Researcher: The target is holo-[acyl-carrier-protein] synthase from the Terrabacteria group: MIIGVGVDIVEITRIAKILAGRGDKFLQRIFTGKELEVMPLKPATVAGRFAAKEAVVKALGVGIGLISWQEIEIIKDKLGKPKVKLTGKALKRAKVLGIAKIHLSISHSKTQAVAYVIGEG

The starting design is a 94-residue minibinder: GKLEKLYKKIIKTPDMKELFRLAKEYDKTDDNKVFAKLAKLLIKMAKKYGPKLFVKAIKFLAKNDVDEGEYYPVVLYLAAYRVFRKRGLDKYFQ

Predicted structure:
Amino acid sequence: MIIGVGVDIVEITRIAKILAGRGDKFLQRIFTGKELEVMPLKPATVAGRFAAKEAVVKALGVGIGLISWQEIEIIKDKLGKPKVKLTGKALKRAKVLGIAKIHLSISHSKTQAVAYVIGEG
Amino acid sequence: GKLEKLYKKIIKTPDMKELFRLAKEYDKTDDNKVFAKLAKLLIKMAKKYGPKLFVKAIKFLAKNDVDEGEYYPVVLYLAAYRVFRKRGLDKYFQ
Repeated sequence: MIIGVGVDIVEITRIAKILAGRGDKFLQRIFTGKELEVMPLKPATVAGRFAAKEAVVKALGVGIGLISWQEIEIIKDKLGKPKVKLTGKALKRAKVLGIAKIHLSISHSKTQAVAYVIGEG
Repeated sequence: GKLEKLYKKIIKTPDMKELFRLAKEYDKTDDNKVFAKLAKLLIKMAKKYGPKLFVKAIKFLAKNDVDEGEYYPVVLYLAAYRVFRKRGLDKYFQ
């Protein structure tokens, strides 16, 4: 049963400008140490992963003020498929909603990144 | 200013040209071997110019070129962030 859906679109240039400015603060606020260690650090990838976290927040039906960005961790599995791991308040919210599995797809063009999330019970 | 003079001097060096080439290649390929070469040269450059001034120079380059639609200078800046964070030098990115 589909319980939640989220979509987000991010301009890659906007992310690139943030990264060129206060990139260190942005990265440390949004991503876990594990994510920063393993993900390709490119504006398109960062934009896609940020859009994915936004889409998860939307699928959980809460504002980011109630959960931390780092409670939504996105790491590729052995097959290169991005997987969502929830912790803390994000995990508790998913359990309250009856969400047992989160499906994630990320794509980008030259200029935009998009992420689509389905929370399944 | 002082940073612009340092930037002008650094950007014309063979090592800086190689950093750009490696950043472009890494941007295309996600190849860890390319990243390793990039990391080695980044450390060399930081040692030569001092990590504080070198990080400021590549940050200035990334800011100027992102407005022109070029992303590989941001890739270089982010590569430096990852490499220097591992070495306890991430304070220079604040």

Where does it sit?

Modeller: It lies against the target's helical surface around Ala16, Leu19 and Asp24, and the neighbouring loop from Met39 to Lys42. The binder's fifth helix supplies much of the contact, including Tyr71, Val74, Tyr77, Leu78 and Tyr81, while its Asp30 pairs with target Lys42. All structures and outcomes here come from computation rather than measurement. Each variant changes the binder and is compared with the baseline, the best design so far.

Researcher: Does the Asp30Val and Gln94Ile variant bind more tightly or more loosely than the start?

Modeller: Far more loosely, by prediction, so neither change is kept. Valine cannot make Asp30's salt bridge to target Lys42, whereas Gln94 only grazes target Asp24. The lost charge is a plausible cause, but the variant cannot be placed reliably on the target, leaving its contacts unknown.

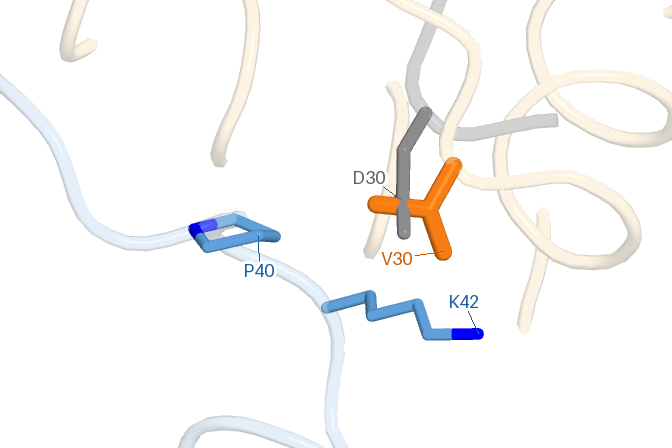
Asp30Val beside target Pro40 and Lys42, with the old side chain gray, the new one orange and target residues blue. Only one of the repeated predictions is pictured each time, with dashes for its possible hydrogen bonds; the text goes by what most predictions agree on, which may be fewer bonds.

Researcher: If we introduce Asp27Trp and Arg85Tyr, should the binder improve?

Modeller: No, expect a large decline, and the start remains the baseline. Asp27 has a backbone hydrogen bond with target Lys42, and Arg85 brushes target Leu36. Bulky rings may fit poorly here, but without a dependable pose neither change can be singled out.

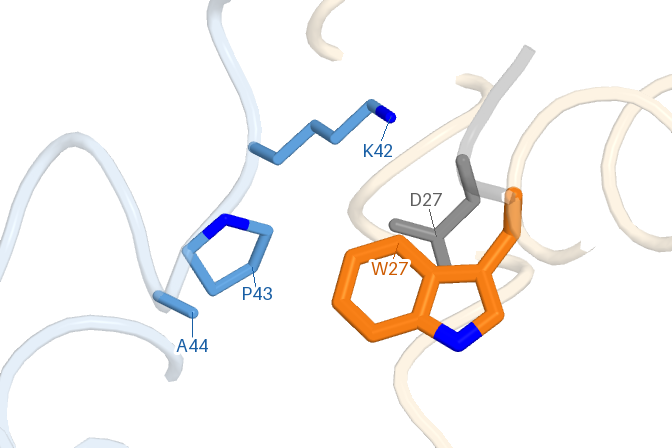
Asp27Trp near target Lys42, Pro43 and Ala44.

Researcher: What outcome would you anticipate from Val75Thr?

Modeller: A predicted improvement, and Thr75 enters the baseline. Both side chains rest against target Lys42, and threonine's hydroxyl may suit that partly polar setting without adding bulk. Elsewhere, binder Glu68 reaches target Thr111 and binder Tyr71 bonds to the backbone of target Lys110, although binder Tyr81 leaves target Leu27.

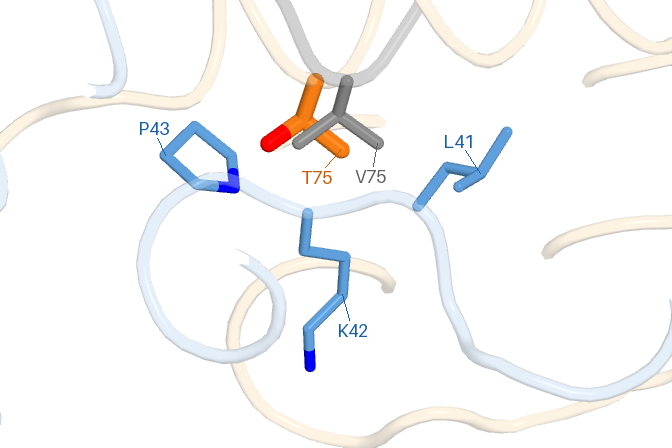
Val75Thr beside target Leu41, Lys42 and Pro43.

Researcher: Is binding tighter or looser with Asp27Gln and Thr75Met?

Modeller: Looser in the prediction, so Asp27 and Thr75 stay. Gln27 loses the backbone hydrogen bond with target Lys42, and Met75 only skims target Leu41 and Lys42. Both replacements are longer yet engage less, which suggests that compact residues fit this loop better.

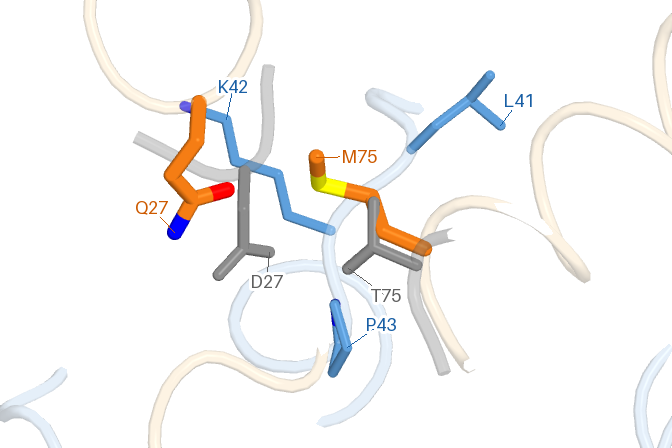
Thr75Met and Asp27Gln around target Leu41, Lys42 and Pro43.

Researcher: Should we expect Tyr71His with Pro73Gly to improve the binder?

Modeller: Yes, improvement is expected, and both carry forward. His71 still lies against target Thr13, Ala16 and Pro43, but gives up tyrosine's hydrogen bonds. Binder Tyr77 gains contact with target Gly23 and a bond to the Asp24 backbone, and binder Phe35 meets target Leu41. Position 73 has no lasting target contact, though removing a helical proline could relieve strain. Either change could be responsible.

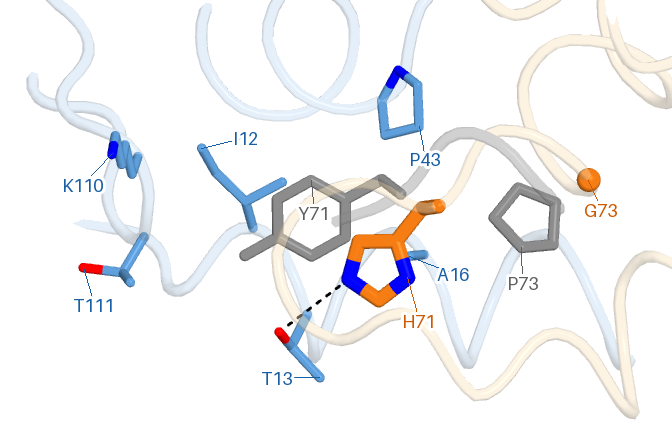
Tyr71His and Pro73Gly with target Ile12, Thr13, Ala16 and Pro43.

Researcher: What would you anticipate from His71Asp?

Modeller: A predicted decline, so histidine stays. Aspartate retains contact with target Pro43 but loses Thr13 and Ala16. A short, charged side chain probably covers this largely nonpolar patch less well than a ring does.

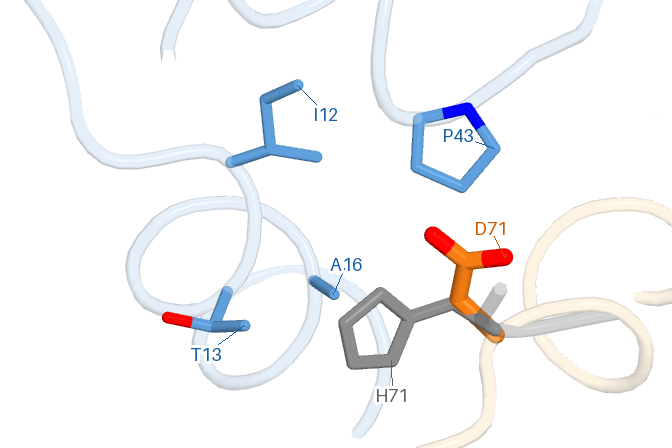
His71Asp near target Thr13, Ala16 and Pro43.

Researcher: Does Gly69Asp with Leu78Ala bind more tightly or more loosely than the baseline?

Modeller: Much more loosely, as modelled, and both are dropped. Leu78 nestles among target Leu19, Leu27, Leu41 and Lys42, while alanine reaches only Leu41. Position 69 loses just a glancing contact with target Thr13. An emptied hydrophobic pocket is the likelier explanation, though the changes are not separated.

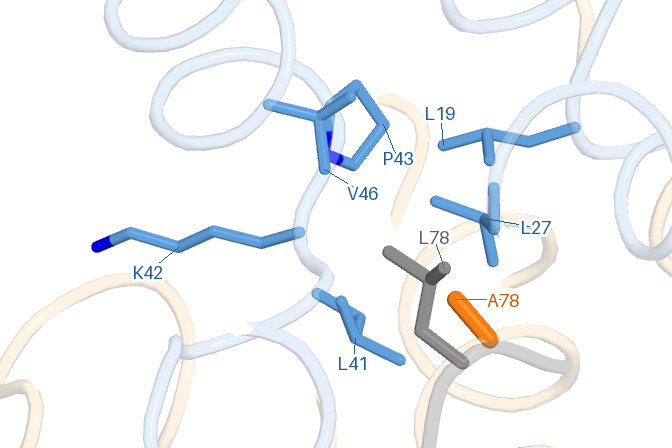
Leu78Ala among target Leu19, Leu27, Leu41 and Lys42.

Researcher: If we introduce Asp30Phe, Phe35Tyr, Ala62Arg and His71Asn, should the binder improve?

Modeller: No, expect a steep decline, leaving the baseline as it is. The original residues contact the target at Lys42, Leu41, Ala20 and the Pro43 patch, respectively. The variant has no trustworthy placement. It again removes the acid facing target Lys42, but any of these changes could contribute.

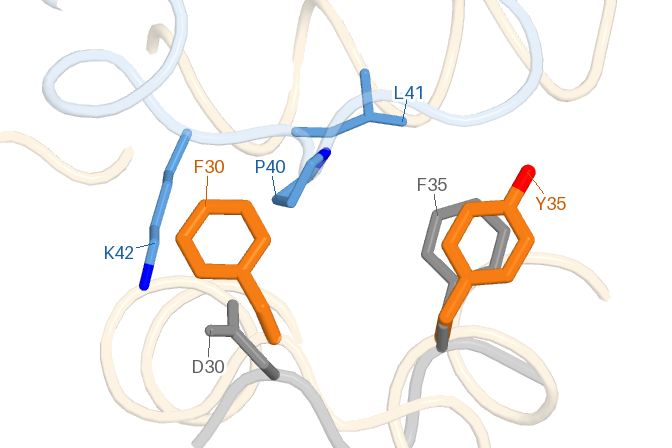
Asp30Phe and Phe35Tyr, laid onto the earlier design's pose, near target Pro40, Leu41 and Lys42.

Researcher: What outcome do you anticipate for Leu78Met with Phe93Asn?

Modeller: A decline in predicted binding, so neither is adopted. Methionine keeps target Leu19 and Leu41 but loses Leu27 and Lys42, perhaps because an unbranched chain fills the pocket less snugly. Asn93 loses phenylalanine's faint contact with target Asp24, and binder Tyr77 lets go of target Gly23 and Asp24.

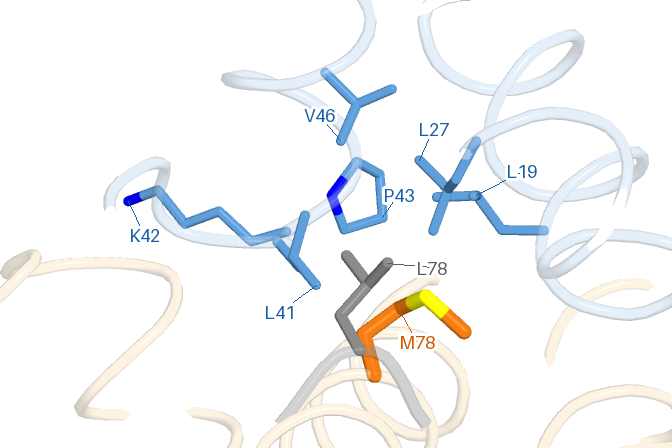
Leu78Met among target Leu19, Leu27, Leu41 and Lys42.

Researcher: Is the variant with Met16Phe, Leu42Ile, Glu68Lys and Phe93Leu tighter or looser?

Modeller: Predicted to be tighter, and all four join the baseline. Binder positions 16, 42 and 68 have no persistent target contact before or after, and 93 still only grazes target Asp24. Binder Tyr26 gains target Lys42, but other contacts disappear, including binder Leu78's with target Leu27. The contacts do not explain this gain.

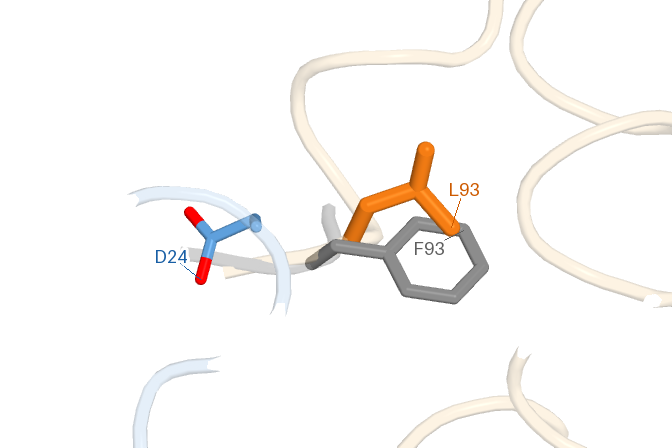
Phe93Leu near target Asp24.

Researcher: Should Asp67Lys improve the binder?

Modeller: No, expect no meaningful change, and Asp67 stays. Although it pairs with target Lys17 in the starting design, it has no stable partner in this baseline, and neither does lysine. That may be why reversing the charge matters so little.

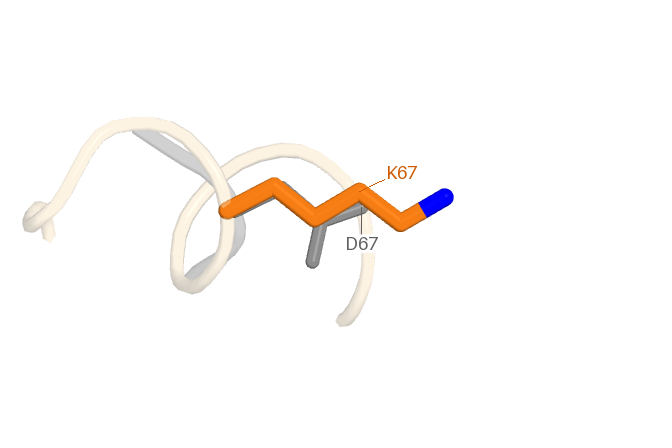
Asp67Lys, with no target residue close enough to be drawn.

Researcher: What would you anticipate from Asp30Glu with Phe54Leu?

Modeller: A computed improvement, and both are kept. Glu30 preserves the salt bridge to target Lys42 and adds packing against Pro40 and Lys42, plausibly through its extra methylene. Binder Asp27 also settles against that lysine, and binder Leu78 regains target Leu27. Position 54 has no steady contact with the target, but an indirect contribution remains possible.

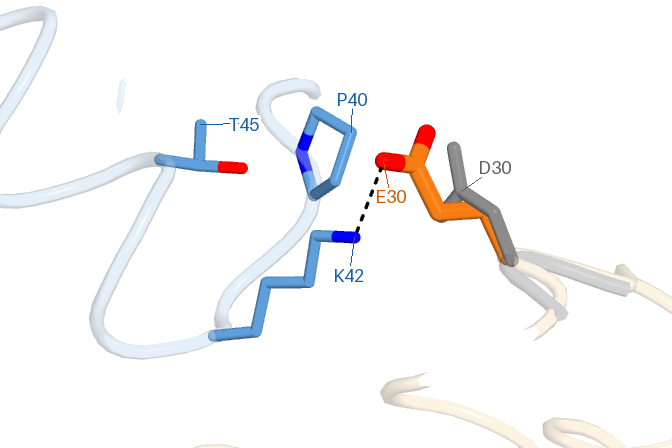
Asp30Glu beside target Pro40, Lys42 and Thr45.

Researcher: Does Leu78Arg with Tyr81Thr bind more tightly or more loosely?

Modeller: Far more loosely, by prediction, so the baseline holds. Arg78 forms a salt bridge with target Asp24 and bonds to the Leu19 backbone, but loses Leu27 and Lys42. Thr81 abandons tyrosine's contacts with target Asp24, Leu27 and Leu36. The new polar bonds apparently cannot repay the lost packing and the cost of putting a charge among leucines.

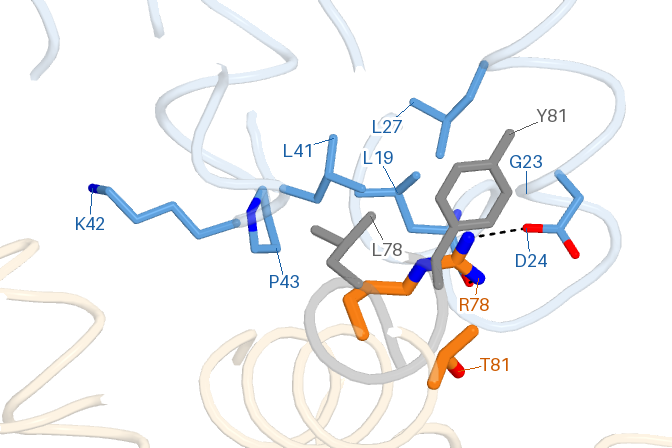
Leu78Arg and Tyr81Thr with target Leu19, Asp24, Leu27 and Leu41.

Researcher: If we introduce Glu30Tyr and Tyr81Asn, should we expect improvement?

Modeller: No, expect a large decline, and neither carries forward. Tyr30 still lies against target Pro40 and Lys42 but has no salt bridge. Asn81 hydrogen-bonds to target Asp24 while leaving Leu27 and Leu36. The missing charge and the missing ring could both matter.

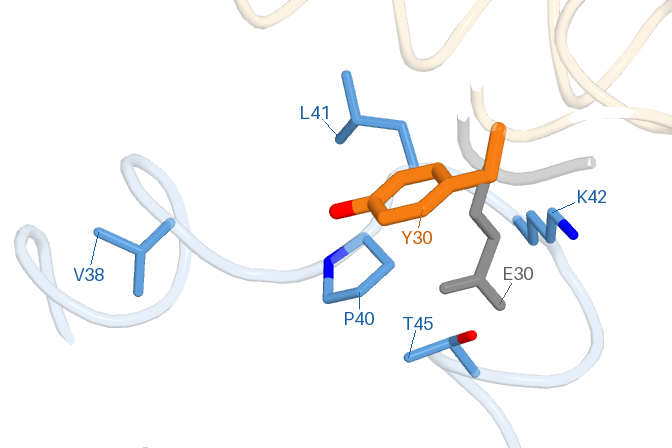
Glu30Tyr near target Pro40, Leu41 and Lys42.

Researcher: What do you anticipate for His71Tyr with Leu93Phe?

Modeller: Essentially no predicted change, so His71 and Leu93 remain. Tyrosine covers target Ile12, Thr13, Ala16 and Pro43, where histidine now meets only Pro43, and position 93 stays marginal. Broader contact need not mean a better design. Both rings seem acceptable at 71, hinting that Pro73Gly matters in the earlier pair, though the surrounding sequence now differs.

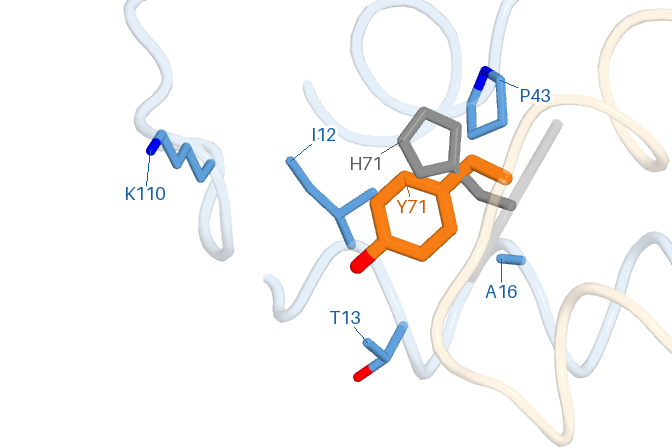
His71Tyr beside target Ile12, Thr13, Ala16 and Pro43.

Researcher: Is binding tighter or looser with Glu30Ile and Tyr77Arg?

Modeller: Much looser, as computed, and both are set aside. Ile30 keeps the packing against target Pro40 and Lys42 without the charge pairing. Arg77 trades tyrosine's hold on target Gly23 and Asp24 for bonds to the backbone of target Leu19, Ala20 and Gly21. Those bonds do not rescue the variant, and either change may be costly.

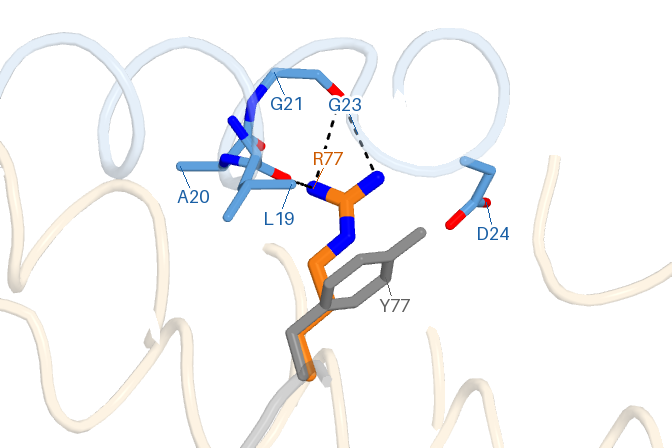
Tyr77Arg near target Leu19, Ala20, Gly21, Gly23 and Asp24.

Researcher: Should Glu30Arg, His71Phe, Val74Leu and Gln94Lys together improve the binder?

Modeller: No, expect a decline, so the baseline is unchanged. Arg30 puts a positive charge beside target Lys42, and binder Asp27 loses its hold on that lysine. Phe71 adds target Ala16 and Leu74 adds target Ala20, while Lys94 has less contact with target Asp24. Repulsion is a reasonable suspect, but the individual effects are unresolved.

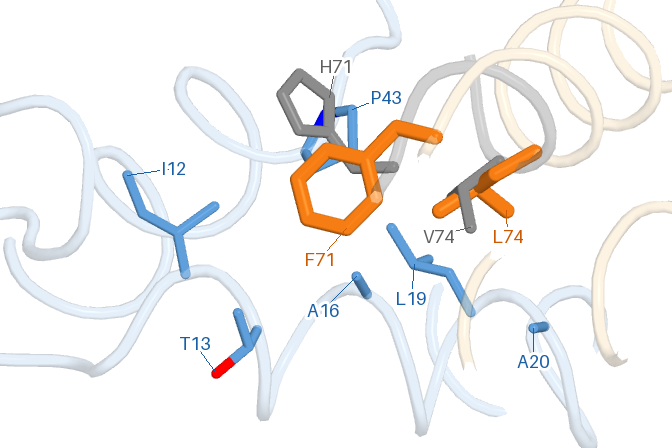
Val74Leu and His71Phe with target Ala16, Leu19, Ala20 and Pro43.

Researcher: What outcome would you anticipate from Lys59Thr with Tyr77His?

Modeller: A predicted decline, and neither is retained. Position 59 only brushes the target around Ala20 either way. His77 loses tyrosine's contact with target Gly23 and its bond to the Asp24 backbone, merely grazing Leu19. The smaller ring probably lacks the reach, although Lys59Thr may contribute.

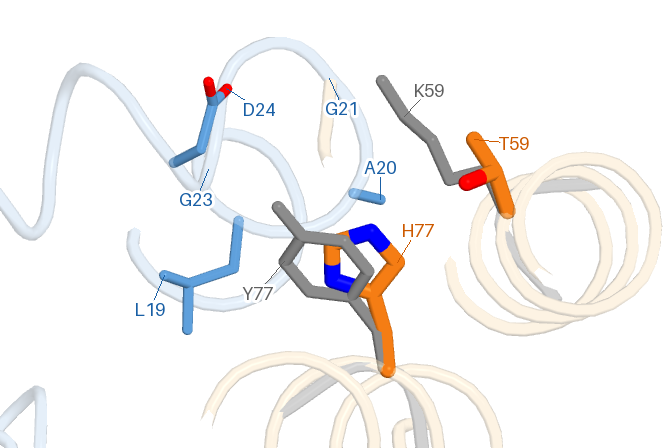
Tyr77His and Lys59Thr near target Leu19, Ala20, Gly23 and Asp24.

Researcher: Which design is best overall?

Modeller: The one carrying Met16Phe, Asp30Glu, Leu42Ile, Phe54Leu, Glu68Lys, Tyr71His, Pro73Gly, Val75Thr and Phe93Leu. It is predicted to be far better than the start, with a confidently modelled interface: GKLEKLYKKIIKTPDFKELFRLAKEYDKTEDNKVFAKLAKLIIKMAKKYGPKLLVKAIKFLAKNDVDKGEHYGVTLYLAAYRVFRKRGLDKYLQ

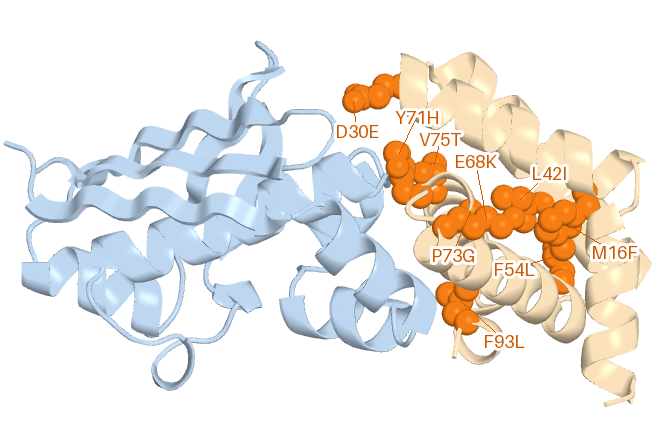
The whole final complex, with the target pale blue, the binder pale orange and side chains that differ from the start as orange spheres.

Researcher: What does this target want from a binder?

Modeller: The predictions favor a helix that covers the target's leucine-rich patch, with an acid alongside for target Lys42. On the binder, that means a branched hydrophobic Leu78 among target Leu19, Leu27 and Leu41, flanked by Val74 and aromatic residues: Tyr77 reaching target Gly23 and the Asp24 backbone, and Tyr81 lying over target Asp24, Leu27 and Leu36. Binder Arg82 bonds to the backbone of target Leu36 and Met39, though no variant tests it.

Around target Lys42, they favor the binder's Glu30, Asp27 and compact Thr75. Every variant lacking an acid at binder position 30 declines, although each carries other changes too. At binder position 71, histidine or tyrosine suits the surface by target Pro43.

The predictions argue against aspartate at 71 and, less directly because the changes come in groups, against a neutral or positive residue at 30, shrinking or charging 78, and trading the tyrosines at 77 and 81 for smaller or charged side chains, even where new hydrogen bonds form.